The target is the septum site-determining protein MinC from Helicobacter bizzozeronii: MSRIGKRVINIPNGVQIFERNIRSGEEIDSAFSLVFLGNINHGAKIYSDQNISIYGRCEGIIICMGVCMIIRNVHSSHIAFQGVVLDPTQLARINENTKLKLITKNDDMITIKDIL

The starting design is an 87-residue minibinder: MTVREVIESLSEERKQEVQRRFGRAFREYARRVGGSVPPPFEFDFDNLERLHEQIEELARSPEISEESKREIKRLFLRAVFRVWASQ

In silico complex, binder last:
């Protein structure tokens, strides 16, 4: 008797969701988009081939190769998006208020927009 | 900071680590796609600055599919930034 399970073989749901804080020293390296509902503590290192969304406080290193990032506030100078390390002016723009920001890159320019 | 500035900021030891990481990633990619990786150039896996120039040359090559250009560039950038983040 053979088991039939046409299930989830090549379904790219594409998202991993973390409903917790990411601890100092934790390293996450993923091929999927990542969603962080908690805080990213100092000393954490997050890499994704896809999008990264952070709803908590971010104190860690973020490397995002996706098409966008969503970040509220960032207290780390090590944020890289699509091969560009964000500079102090861009970090200040992200931190000018407590709204969520959508970060994209158009025509080799990083764009930061409030999205509430 | 641009990729070039990131590369310039790395010690020689870290540059060599990028070279090793990209070399491994590229060989794995080439094997997966059947070994037909485009010339016209063979990557210099012993010189990170030259590798970066070759990635830029690859981007301008008309013989190479856009999919291959994107994936090879992704493998290179991943190697650079993974090493950069390890400090």
């Amino acid at each position: 008797m053979s088991r039939i399970g046409k299930r989830v073989i090549n379904i790219p749901n594409g998202v991993q969701i973390f409903e917790r804080n990411i601890r100092s020293g934790e390293e996450i390296d993923s091929a999927f988009s990542l969603v962080f509902l908690g805080n990213i503590n100092h000393g954490a290192k997050i890499y994704s081939d896809q999008n990264i969304s952070i709803y908590g406080r971010c104190e860690g290193i973020i490397i995002c190769m996706g098409v966008c990032m969503i970040i509220r506030n960032v207290h780390s100078s090590h944020i890289a998006f699509q091969g560009v390390v964000l500079d102090p002016t861009q970090l200040a723009r992200i931190n000018e208020n407590t709204k969520l920001k959508l970060i994209t890159k158009n025509d080799d320019m990083i764009t930061i927009k409030d999205i509430l | 900071m641009t990729v070039r500035e990131v590369i310039e900021s790395l010690s020689e030891e870290r540059k060599q680590e990028v070279q090793r990481r990209f070399g491994r990633a590229f060989r794995e990619y080439a094997r997966r796609v059947g070994g037909s990786v485009p010339p016209p150039f063979e990557f210099d896996f012993d010189n990170l600055e030259r590798l970066h120039e070759q990635i830029e040359e690859l981007a301008r090559s008309p013989e190479i599919s856009e999919e291959s250009k994107r994936e090879i560039k992704r493998l290179f950038l991943r190697a650079v930034f993974r090493v950069w983040a390890s400090q």

The site spans several target strands and loops. Ile61, Ile63, Met65, Ala80 and Val85 offer nonpolar surface near His78 and Gly83, while Glu27, Asp29, Lys45, Tyr47 and Asp49 supply charged and aromatic groups. The binder meets it mainly with helix 4, and its Met1 and Val3 also make contact.

All structures and binding effects here are computed, so however plausible, they remain unmeasured predictions. Each trial is compared with the reference, the best design so far.

## Trial 1: position 81

What does F81Y do in helix 4? Predicted binding is weaker. The binder's Phe81 rests against target Ile63, Met65, Ala80 and Gly83, whereas the tyrosine variant cannot be placed reliably. This largely nonpolar patch may accommodate a hydroxyl poorly.

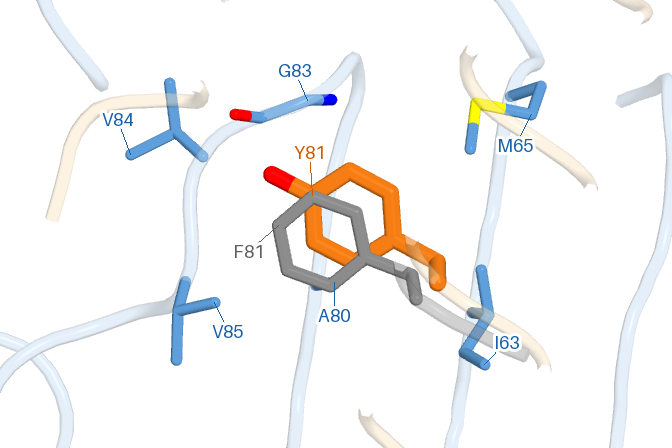
F81Y near target Ile63, Met65, Ala80 and Gly83, with the old side chain gray, the new one orange and target residues blue. These views use one predicted model apiece and draw its polar contacts as dashes; the text follows the consensus of the predictions, so the two can differ.

## Trial 2: position 74

Can helix 4 accept R74A? The swap is expected to hurt. The binder's Arg74 forms a salt bridge with target Asp49; alanine makes no lasting contact, and the binder sits differently. The charge pair probably helps position the helix.

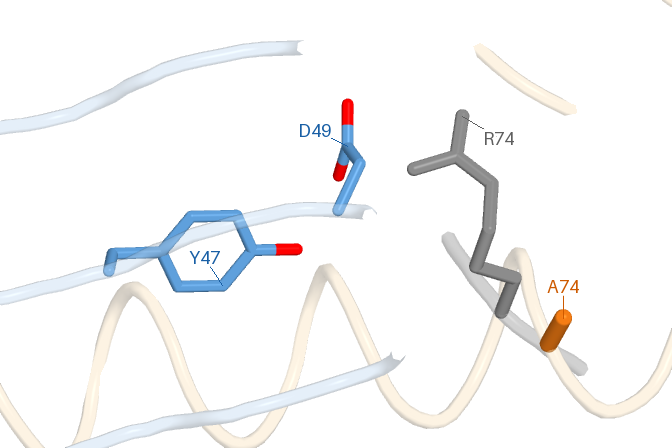
R74A beside target Tyr47 and Asp49.

## Trial 3: position 84

What follows from W84S, also in helix 4? Predicted affinity decreases sharply. The binder's Trp84 lies against target His78 and Val85, but with serine the binding arrangement is uncertain. A small polar group presumably cannot replace the broad ring surface.

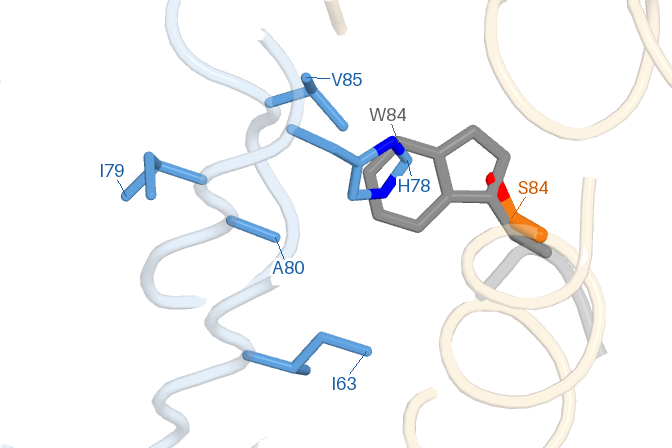
W84S with target Ile63, His78, Ala80 and Val85.

## Trial 4: position 85

How does A85L fare near the end of helix 4? It is predicted to be damaging. The binder's Ala85 hydrogen-bonds through its backbone to target Lys45. Leucine keeps that bond and adds packing against target Lys45, Ile61 and Ile63. The contacts do not explain the decline, though crowding is possible.

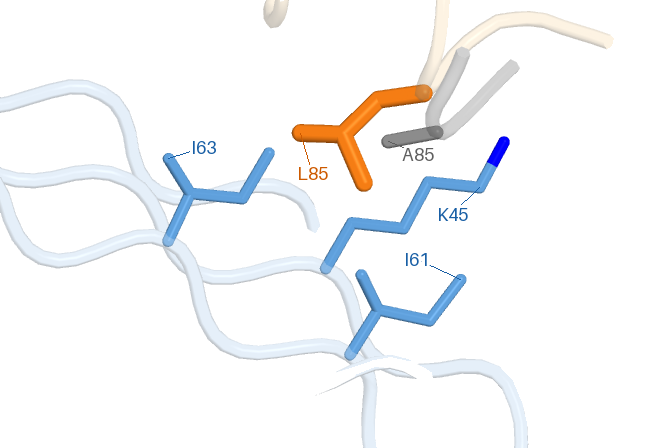
A85L beside target Lys45, Ile61 and Ile63.

## Trial 5: position 3

Does V3F in helix 1 make a difference? Predicted binding is essentially unchanged. The binder's Val3 sits against target Gly83, which phenylalanine only grazes, and binder Ala85 loses its hydrogen bond to target Lys45. Neither contact appears decisive, and Val3 stays.

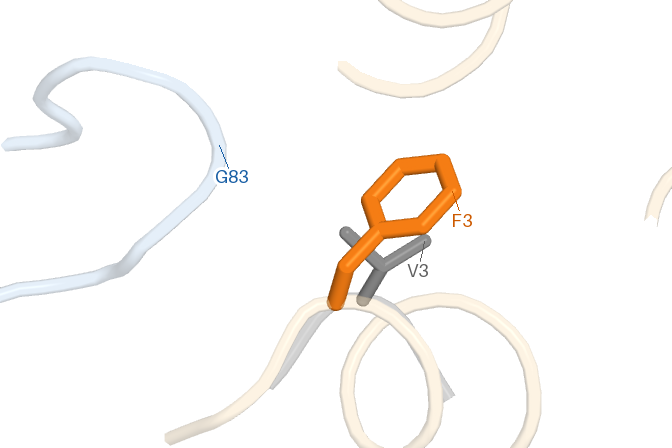
V3F next to target Gly83.

## Trial 6: position 78

What happens when R78D reverses a charge in helix 4? Predicted binding is much weaker. The binder's Arg78 pairs with target Asp29 and leans on Tyr47; the aspartate variant has no dependable placement. It gives up arginine's charge and reach, and is probably repelled by Asp29 as well.

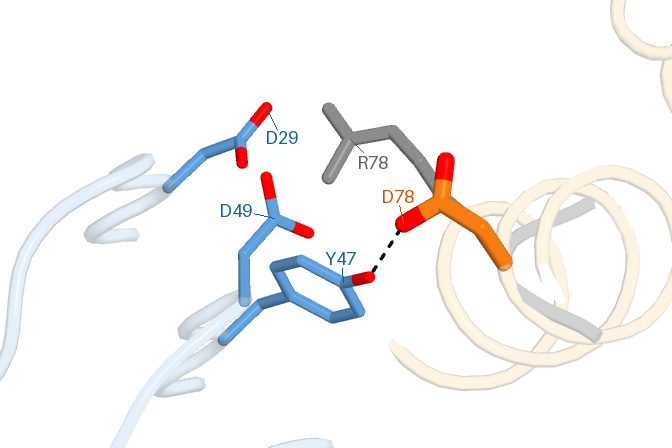
R78D with target Asp29, Tyr47 and Asp49.

## Trial 7: position 84

What about the smaller ring of W84F? Predicted affinity decreases, though less than with serine. Where binder Trp84 meets target His78 and Val85, phenylalanine leaves the complex too uncertain to assign contacts. The two swaps suggest that ring size matters as well as aromatic character.

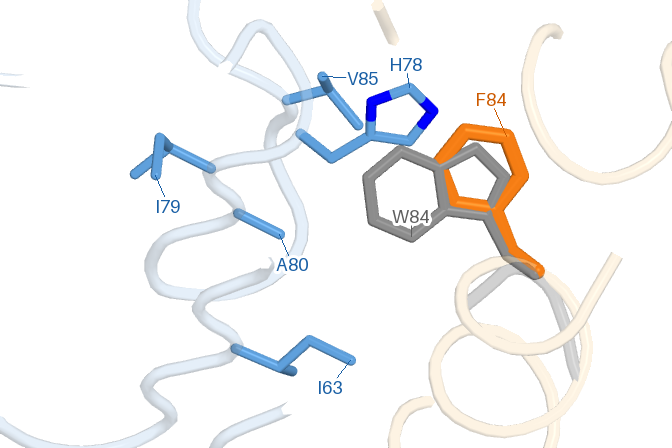
W84F laid onto the earlier design's pose, near target His78 and Val85.

## Trial 8: position 86

What does S86D bring to the end of helix 4? It is predicted to be advantageous and becomes the reference. The binder's Ser86 only brushes target Lys45, whereas aspartate forms a salt bridge with it. That pairing apparently outweighs both the nearby like charge of target Glu27 and the loss of binder Ala85's hydrogen bond to Lys45.

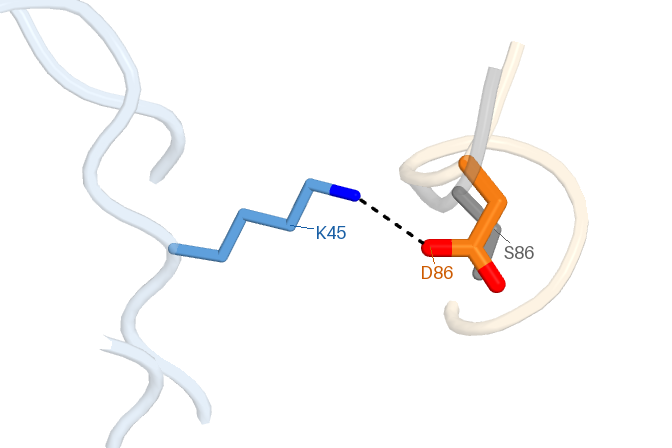
S86D beside target Lys45.

## Trial 9: position 81

How does the design respond to F81Q? The swap is expected to hurt badly. Glutamine touches the same target residues as binder Phe81 and adds a hydrogen bond to the Gly83 backbone, but the binder moves. Its Arg78 gains a salt bridge with target Asp49 and leaves Tyr47, while its Met1 and Trp84 lose packing against target Val85 and Ala80, respectively. As with tyrosine, polarity seems ill suited here.

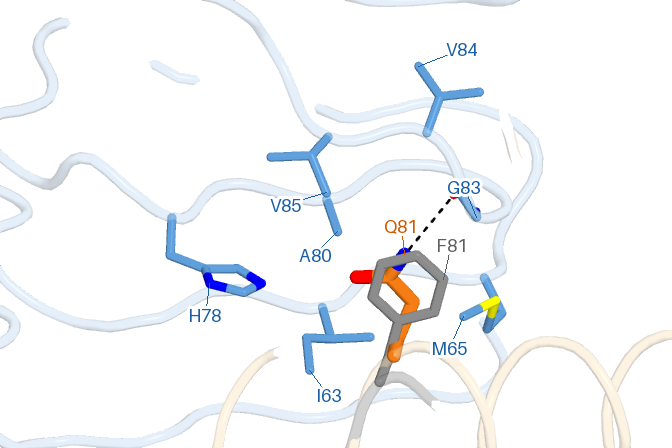
F81Q among target Ile63, Met65, Ala80 and Gly83.

## Trial 10: position 82

Does R82K, which keeps the charge in helix 4, matter? Predicted binding is stronger, and Lys82 joins Asp86 in the reference. The binder's Arg82 had salt bridges to target Glu27 and Asp29 and lay against Tyr47. Lysine retains the Asp29 and Tyr47 contacts but drops Glu27, so the contacts alone do not account for the gain.

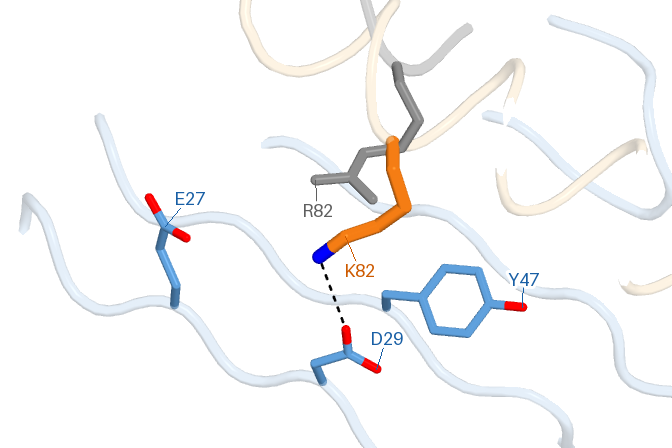
R82K with target Glu27, Asp29 and Tyr47.

## Trial 11: position 82

Where does K82H leave the design? Predicted affinity decreases. Histidine still meets target Tyr47 but lacks the salt bridge from binder Lys82 to target Asp29. Being shorter and mostly uncharged, it is probably a poorer partner for that acid.

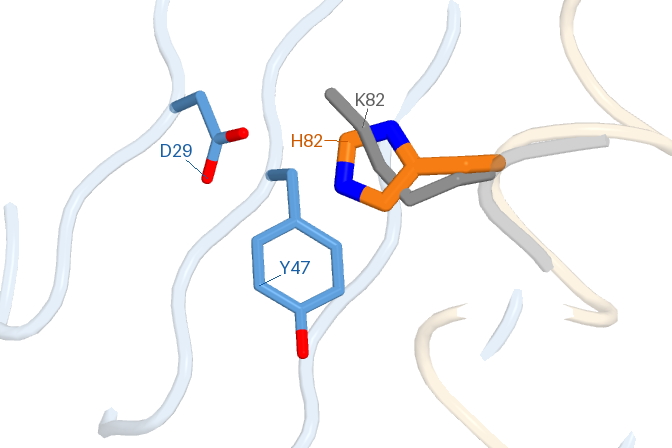
K82H beside target Asp29 and Tyr47.

## Trial 12: position 35

What is the effect of G35T in a binder loop? It is predicted to be tolerated, without a gain, so Gly35 stays. Neither residue engages the target consistently. Binder Leu77 loses contact with target Met65, at no evident cost.

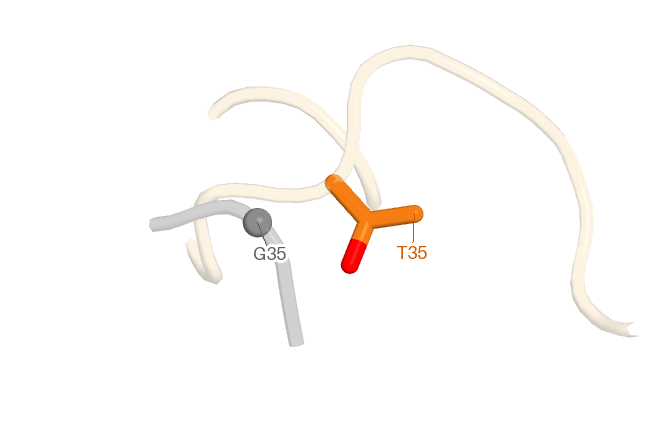
G35T, with no target residue close enough to draw.

## Trial 13: position 33

How does V33T play out in helix 2? Predicted affinity holds about level, and Val33 is kept. The binder's valine has no persistent target partner, while threonine reaches target Ile4. This contact outside the main site seems to add little.

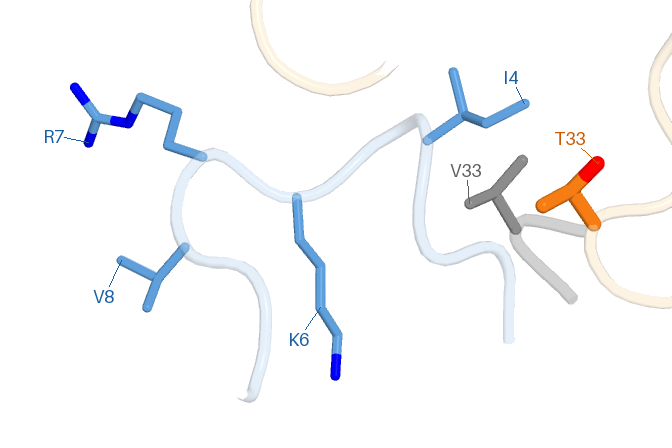
V33T near target Ile4, Lys6, Arg7 and Val8.

## Trial 14: position 78

What comes of the nonpolar swap R78L? It is predicted to be very damaging. Binder Arg78's contacts with target Asp29 and Tyr47 give way to leucine packing against Met65. The binder repositions, and its Trp84 leaves target Ile63 and Ala80. Since leucine brings no repelling charge, losing arginine's own interactions seems costly enough.

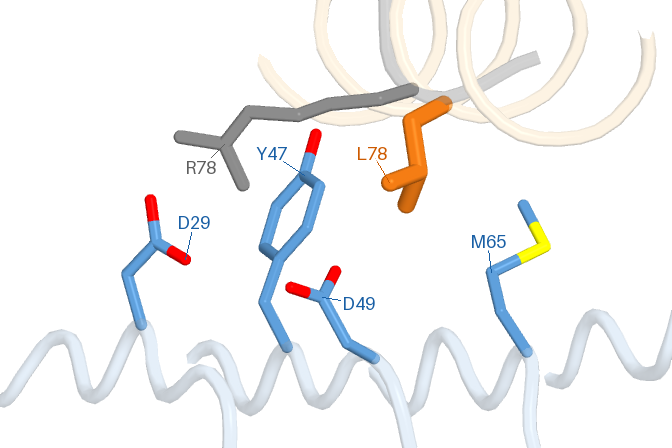
R78L with target Asp29, Tyr47, Asp49 and Met65.

## Trial 15: position 82

Can K82Q supply what lysine does? Predicted binding is far weaker. Glutamine offers target Asp29 a hydrogen bond in place of binder Lys82's salt bridge and loses the Tyr47 contact; binder Leu77 also parts from target Met65. Histidine kept Tyr47 and suffered less, which suggests that both charge and packing count.

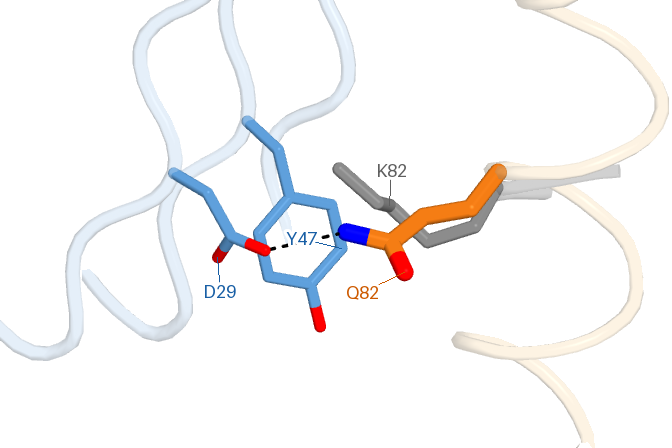
K82Q beside target Asp29 and Tyr47.

## Trial 16: position 81

And the flexible, nonpolar side chain of F81M? This swap is expected to hurt. Methionine keeps target Ile63 and Gly83 but loses Met65, Ala80 and Val85, all touched by binder Phe81 in the reference. Binder Met1 also stops packing against Val85, and binder Asp86 is no longer near target Glu27. The patch seems to need the ring's breadth as well as its nonpolar character.

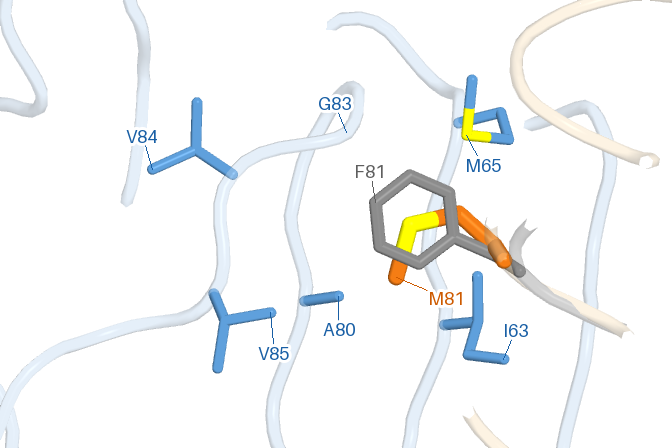
F81M among target Ile63, Met65, Ala80, Gly83 and Val85.

## Trial 17: position 67

What does E67A change, earlier in helix 4? Predicted binding stays about the same, and the reference keeps Glu67. Neither glutamate nor alanine holds a target contact, so this charge probably contributes little to the interface.

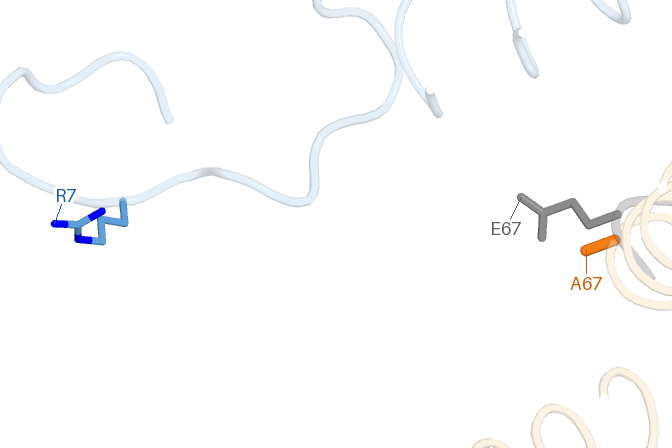
E67A near target Arg7.

## Trial 18: position 78

How does the branched side chain of R78I do? Predicted affinity decreases steeply. Binder Arg78 engages target Asp29 and Tyr47, while the isoleucine variant has no trustworthy placement. Like aspartate and leucine, it lacks the long, positive side chain that this spot appears to need.

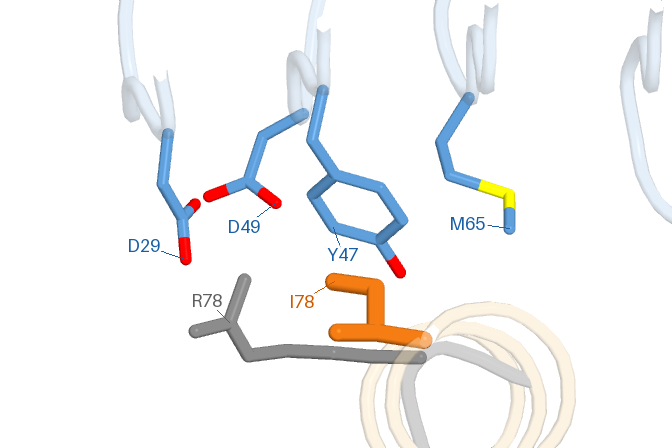
R78I with target Asp29, Tyr47, Asp49 and Met65.

## The resulting design

The best design overall carries S86D+R82K, and its predicted binding is much stronger than that of the start, with a confidently modelled interface: MTVREVIESLSEERKQEVQRRFGRAFREYARRVGGSVPPPFEFDFDNLERLHEQIEELARSPEISEESKREIKRLFLRAVFKVWADQ

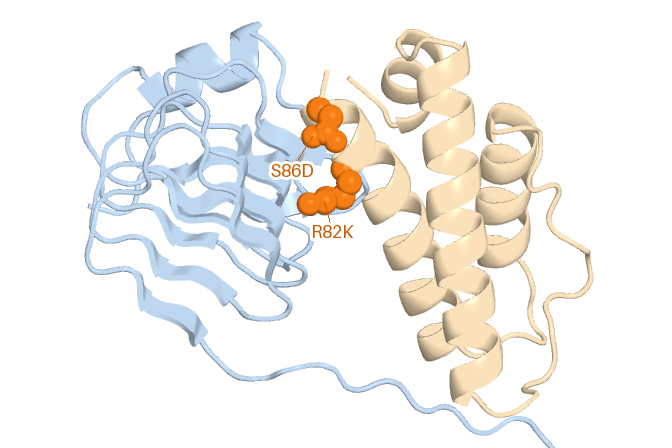
The final complex, with the target pale blue, the binder pale orange and the side chains changed from the start as orange spheres.

## What this target wants

The predictions favor a helix that presents large aromatic rings beside well-matched charges. Binder Phe81 covers target Ile63, Met65, Ala80, Gly83 and Val85, and binder Trp84 adjoins it against target Ile63, His78, Ala80 and Val85. Polar or less broad replacements fare worse at both positions.

Among the charges, the predictions favor binder Arg74 opposite target Asp49, and binder Arg78 and Lys82 against target Asp29 and Tyr47. Position 78 accepts none of the substitutes tried, while position 82 prefers lysine even to arginine. An aspartate at binder position 86 complements target Lys45.

The changes to avoid are removing those positive charges, shrinking or adding polarity to the rings, and enlarging binder Ala85 to leucine. The swaps tried at binder positions 3, 33, 35 and 67 make little predicted difference, and a new contact alone does not promise a better design.